The target is immunity protein 50 of a polymorphic toxin system from Pseudomonadota. Its site is a strongly acidic patch of strands and loops beside a helix, and the binder is an antibody Fv.

Target sequence: MTLHFLDFDYSEDEEGTGTWDAMASVPTDRLPELLAEITALLDWAHTEFGALRGPVETGGLWDYDLQCERDGLPLLALGFDIHERQIHPRPQSQPQAWVTLTLSLSGGPAFAAAFVDRFGAT

Starting design: VH: QVQLVQSGAEVKKPGASVKVSCKASGYTFTNKVMHWVRQAPGQGLEWMGRIHLEIPDTKYAPRLQDRVTMTRDTSTSTVYMELSSLRSEDTAVYYCARKNDPSRLYWGQGTTVTVSS VL: DVVMTQSPLSLPVTLGQPASISCKSSQSLLNSFGKTKLNWFQQRPGQSPRRLIYEVSNRSSGVPDRFSGSGSGTDFTLKISRVEAEDVGVYYCMQGTHVPGTFGQGTRLEIK

The two are predicted to dock like this:
């Protein structure tokens, strides 16, 4: 799968626990496409690893953190609803404003291998 | 109750290879990674790498990656560390180490490898 | 590689007195999930290493409460509130946030 907005910076600890960090800033009229890309990624991760989501240090296979910045507003934490298969809350902003989404992923070697397999090739 | 039992001491000549085993016994861990650490006589500790016990995923220290190979045999709960092209500076005690959970880290008894001409 | 620098390298201590060991890393050990994989190990003469502290300040199972760890970012400290005879040995800090994992040079604790 090709990502169009997210460009991940990868780091790894000595246990093989990886961290993927991406930030994307878009004008409001492009926000639905960015959210669709993040939704597709998080839906894939929950489908493949969902029962074992949580801190890798305590036995989870993967975890994520999704934050939304909008000019002049407090930082808004977003989450993926596994039943509705979409991101909540849906951020709202002025039509010509910019919105920045920051997505961090954490995962062990099994998650890292699956991530590369799904998103690594062009 | 987890034990890590390593193979016995080895004496090798320069240019040879050594393969040290580490067998785990006890119950299931949440952590699936085995580490290898060595200690030259009178020196500090050096991390050599780690291997995942359930999937083919291995990471080596860059200084050693051309000479070290780690493998596993899941049927016997045994991990192997092979170091090739041995030099006198590879003389060390080699340890395997594994967590049970975040609060419990277990070490093997150590395997002395002596490289002498 | 992340360089881990310990001080002092030799630490003579009177029995029953406190001891403190410093460890500095060449780069931050904090990851983007707020985890800092900084460990402290003890090695008694002739023994395998034993982990005392993980993730900066957590005591490993079975480690006496006279051992404590603190610090953040690049600066870390191991403290022993009252040194006992069994505490003789070499102490290593170790970072596991970055690959390769790396150890400090060690601090030799002795009873004077």

All structures and binding outcomes here are predictions, and none has been measured. Numbering is sequential along each chain; binder residues are marked VH or VL, and the rest belong to the target.

In the starting design, VH R50 forms a salt bridge with target E12, VH K99 with E15, and VL K37 with D13 and E57. VH H35 hydrogen bonds to target E15, while VL F33 lies across the strands.

The first variant, VL K35R, replaces a CDR-L1 lysine that rests against target E57. It is predicted to strengthen binding and becomes the running best. The arginine keeps the contact and adds a salt bridge to E57, probably because its longer, broader side chain reaches the carboxylate more easily.

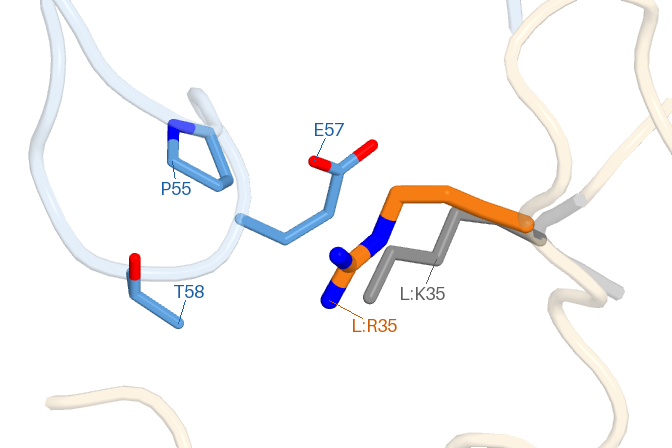
VL K35R beside target P55, E57 and T58, with the old side chain gray, the new one orange and target residues blue. Throughout, dashed lines are the polar contacts of just the one model drawn; the text goes by what most predictions agree on, which may be fewer bonds.

VH R50S + VL R35K changes the CDR-H2 arginine, which pairs with target E12 and hydrogen bonds to the E15 backbone, and restores the lysine by E57. The result is a large predicted loss. No reliable binding pose emerges. Serine is short and neutral, so the loss of the E12 pairing is a plausible cause, though the reversion may contribute.

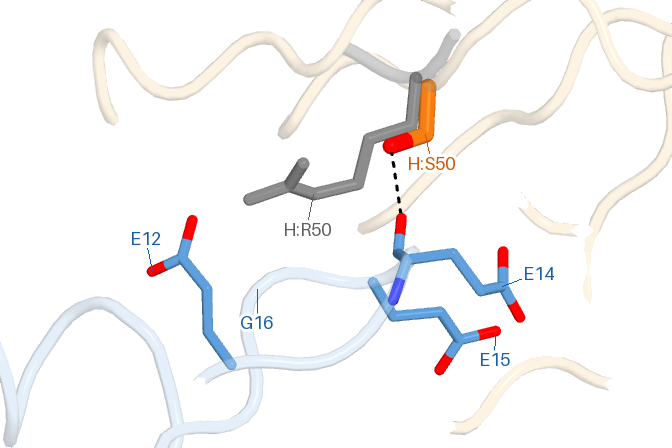
VH R50S with target E12, E14, E15 and G16.

VH R50I + VL F33Y alters the same arginine along with the CDR-L1 ring that covers target D63, Y64 and S104 to S106. This pair comes out far behind in the prediction, and the Fv cannot be placed with confidence. Isoleucine cannot form a salt bridge, and the added hydroxyl may crowd the strands, but the two effects cannot be separated.

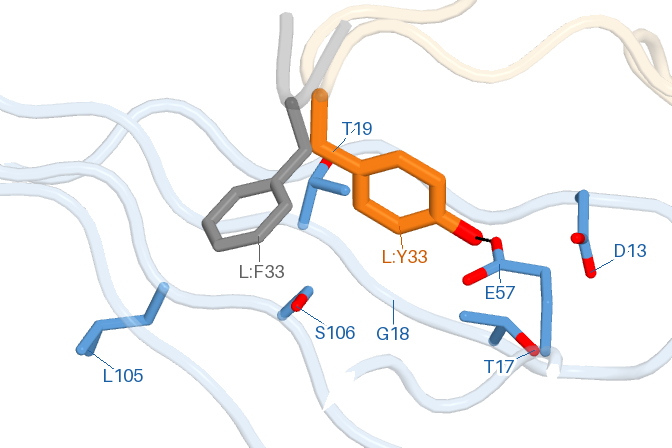
VL F33Y among target residues including T19, L105 and S106.

In VH I55L + VL K37H, the outgoing isoleucine touches target P109 in the helix, and the outgoing lysine bridges D13 and E57. Binding is predicted to weaken sharply. Leucine reaches target P109 and A110, while histidine hydrogen bonds to D13 but forms neither salt bridge. VH D57 also ends up near the like-charged target E12. Losing a positive charge between two acids is the likeliest cost.

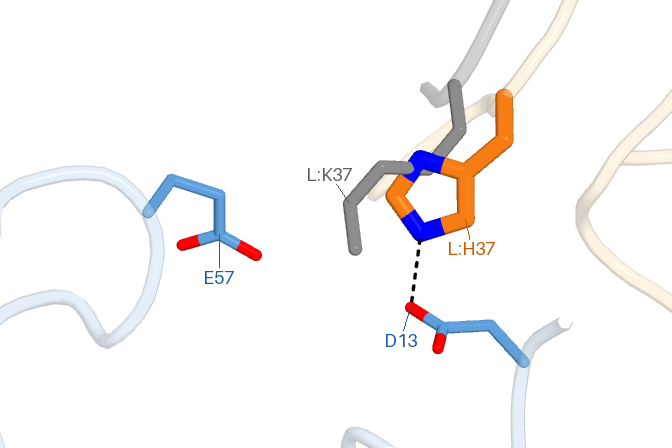
VL K37H with target D13 and E57.

VL F33Q + VL R35V exchanges both the ring on the strands and the arginine paired with target E57. It is predicted to be severely damaging. Glutamine touches only target T19 and S106, and valine meets E57 without a salt bridge. A new contact between VH H52 and target P109 apparently cannot offset the reduced packing and charge pairing.

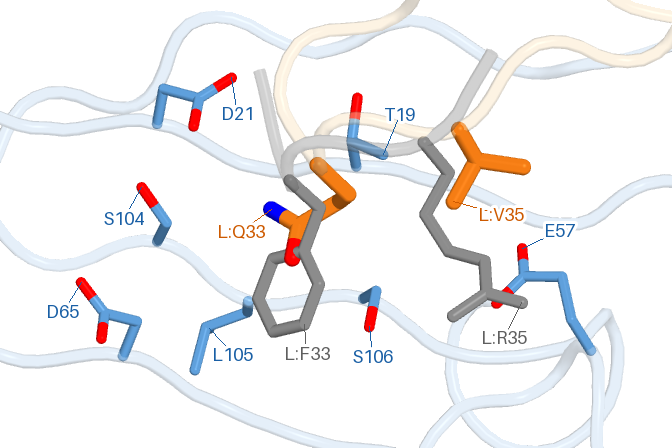
VL F33Q + VL R35V with target residues including T19, E57 and S106.

VH R50K + VH D57E makes charge-preserving swaps in CDR-H2, at the partner of target E12 and at an aspartate lying against P109. The predicted loss is large, and no dependable pose is found. Lysine may lack the geometry that lets arginine hold target E12 and E15 together, or the longer glutamate may bring negative charge too near the site.

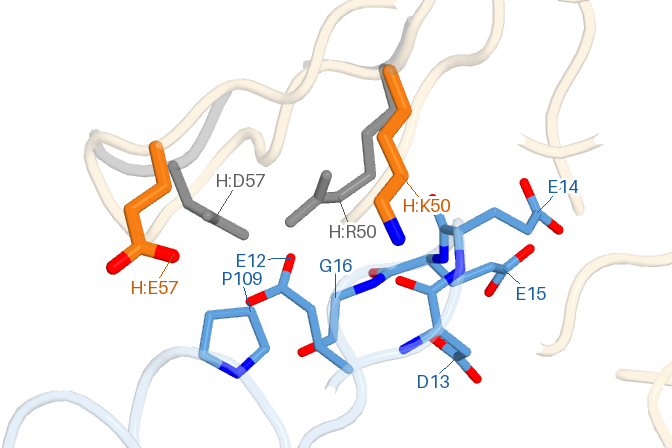
VH R50K + VH D57E laid onto the earlier design's pose, with target E12 to G16 and P109.

VH L105E + VL R35K combines a mutation at a CDR-H3 leucine that has no stable target contact with the return to lysine beside target E57. It comes out behind in the prediction. The glutamate makes no stable contact either, the salt bridge from VL position 35 disappears, and VL E55 now sits close to target E57. This fits a preference for arginine there, although the extra negative charge may also matter.

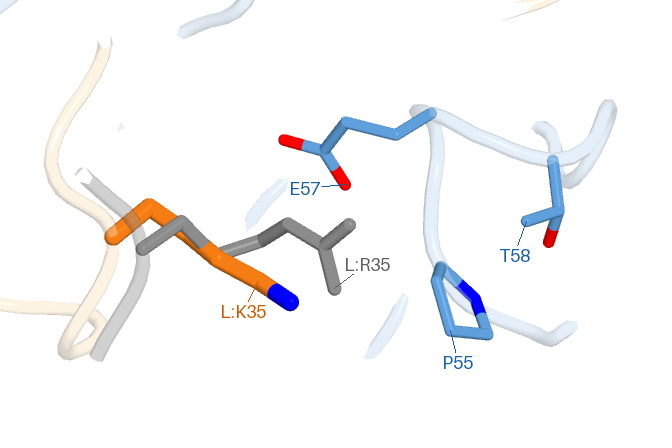
VL R35K beside target P55, E57 and T58.

VH K59N + VL G96H replaces a lysine that grazes target E12 and a CDR-L3 glycine whose backbone hydrogen bonds to that of E14. The variant is predicted to weaken binding greatly. With no trustworthy pose, the cause is uncertain, but a histidine may not fit where the two backbones approach so closely.

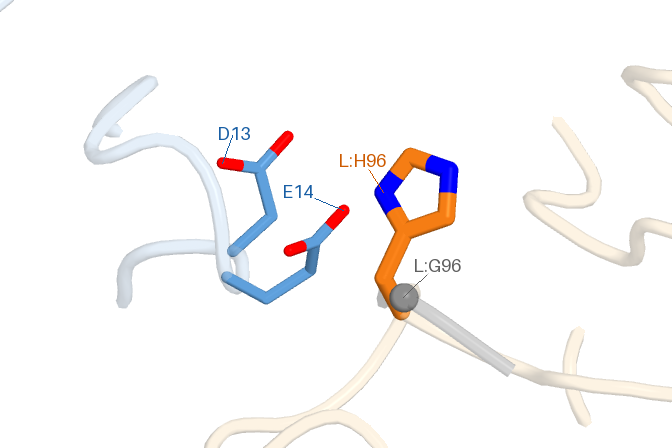
VL G96H laid onto the earlier design's pose, with target D13 and E14.

VH K59Y + VL G101A changes that same CDR-H2 lysine and a CDR-L3 glycine in marginal contact with target E14. The pair gives a predicted gain and joins VL K35R in the running best. Both new residues still only skim the target. Elsewhere, VL V99 gains a backbone hydrogen bond with target E12, while VH W47 loses its hydrogen bond to E14 and VL K37 its packing against E57. A small resettling of CDR-L3 may explain the gain, and neither mutation can be credited alone.

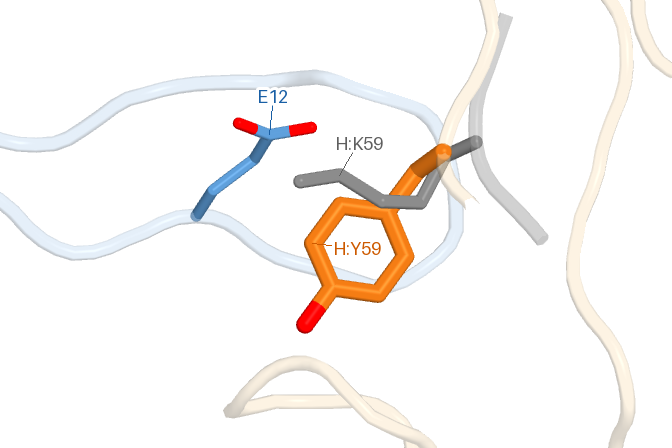
VH K59Y beside target E12.

VL V99A shortens the valine that lies against target E12 and D13 and makes that new backbone bond. It is predicted to be tolerated, with no clear change, so the running best keeps valine. Alanine retains the bond and the E12 contact but gives up D13, suggesting that the backbone matters more here than side-chain bulk.

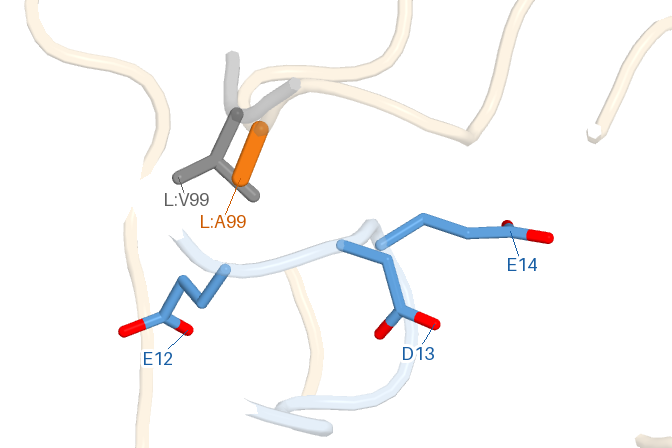
VL V99A with target E12, D13 and E14.

VH S103K + VL V99A repeats that truncation and changes a CDR-H3 serine with no lasting target contact. The variant comes out about level in the prediction and is not carried forward. Alanine behaves as before, VH Y59 settles against target E12, and the lysine finds no steady partner. Positive charge seems to add little unless it reaches an acid.

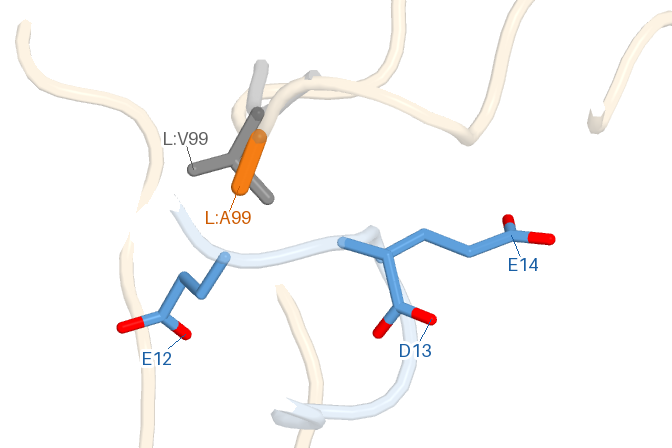
VL V99A from the paired variant, with target E12 to E14.

VH N31K + VL A101N mutates residues that lightly brush target E15 and E14, respectively. A large predicted loss follows. The lysine makes no stable contact, and the asparagine remains marginal. VH H35 trades its hydrogen bond to target E15 for one to the E14 backbone, and VL V99 leaves D13. Either mutation might disturb how this acidic loop is seated.

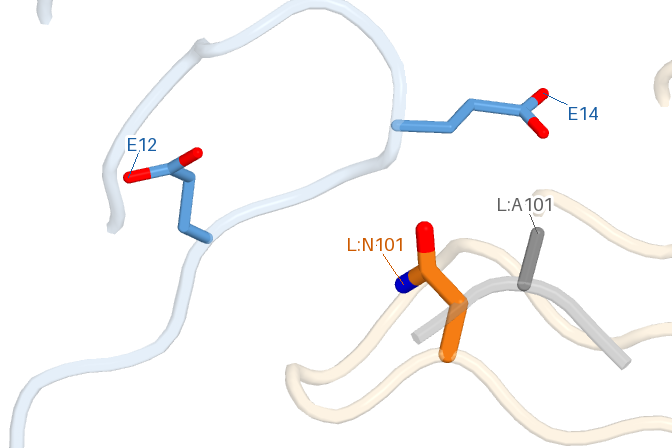
VL A101N with target E12 and E14.

VH I55V + VL H98Y replaces the isoleucine on target P109 and a CDR-L3 histidine that scarcely reaches E12. It is predicted to be advantageous, and both mutations enter the running best. Valine preserves the P109 contact, and tyrosine packs against target S11. That added surface is a plausible source of the gain, though the pair does not isolate it.

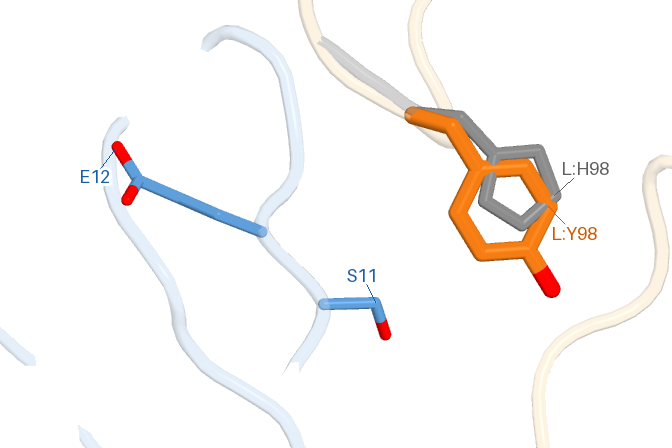
VL H98Y with target S11 and E12.

VL R35S + VL Y98H changes the arginine, which by now rests on target E57 without a salt bridge, and the tyrosine on S11. Binding is predicted to weaken, and the running best stands. Both replacements make only glancing contact, so lost packing at either position may be responsible.

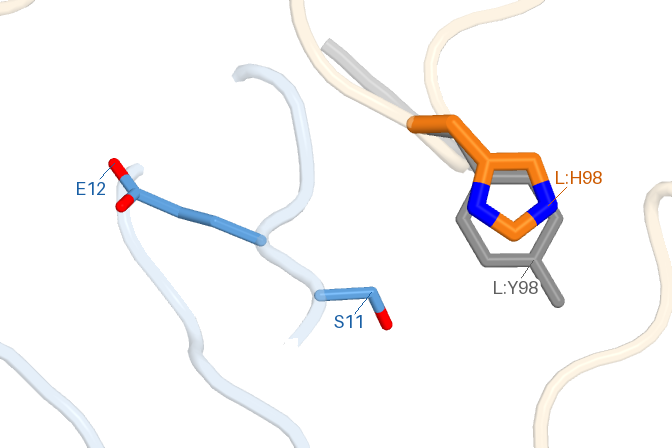
VL Y98H with target S11 and E12.

The overall best design is VH I55V + VH K59Y + VL K35R + VL H98Y + VL G101A. It comes out far ahead of the start in the prediction, with a confidently modelled interface.

Final design: VH: QVQLVQSGAEVKKPGASVKVSCKASGYTFTNKVMHWVRQAPGQGLEWMGRIHLEVPDTYYAPRLQDRVTMTRDTSTSTVYMELSSLRSEDTAVYYCARKNDPSRLYWGQGTTVTVSS VL: DVVMTQSPLSLPVTLGQPASISCKSSQSLLNSFGRTKLNWFQQRPGQSPRRLIYEVSNRSSGVPDRFSGSGSGTDFTLKISRVEAEDVGVYYCMQGTYVPATFGQGTRLEIK

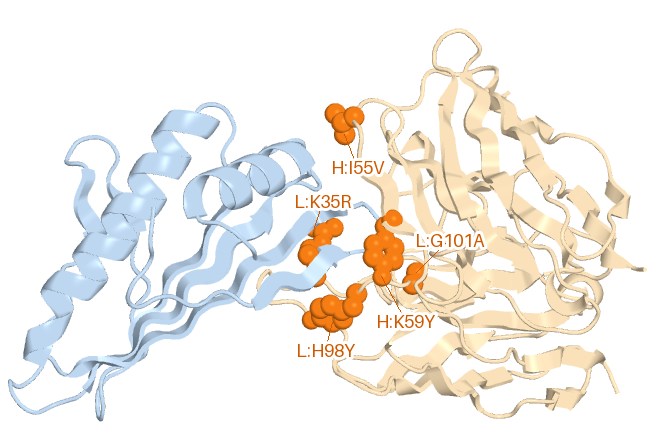
The whole final complex, with the target pale blue, the binder pale orange and side chains that differ from the start as orange spheres.

The predictions favor a binder that meets the target's acids with well-placed basic and polar side chains: VH R50 at E12, VL K37 at D13, VH H35 and VH K99 at E15, and arginine over lysine at VL 35, beside E57. They also favor aromatic packing by VL F33 on the strands and probably VL Y98 on target S11, with a modest hydrophobic residue at VH 55 against P109. Backbone hydrogen bonds from VL G96 and VL V99 hold the acidic stretch, and alanine serves about as well as valine at the latter. A small residue at VL 101 is favored in company with VH Y59. The changes to avoid, inferred from paired mutations, are replacing VH R50, VL F33 or VL K37, shortening VL R35, putting bulky residues at VL 96 or VL 101, and adding negative charge near this acidic site.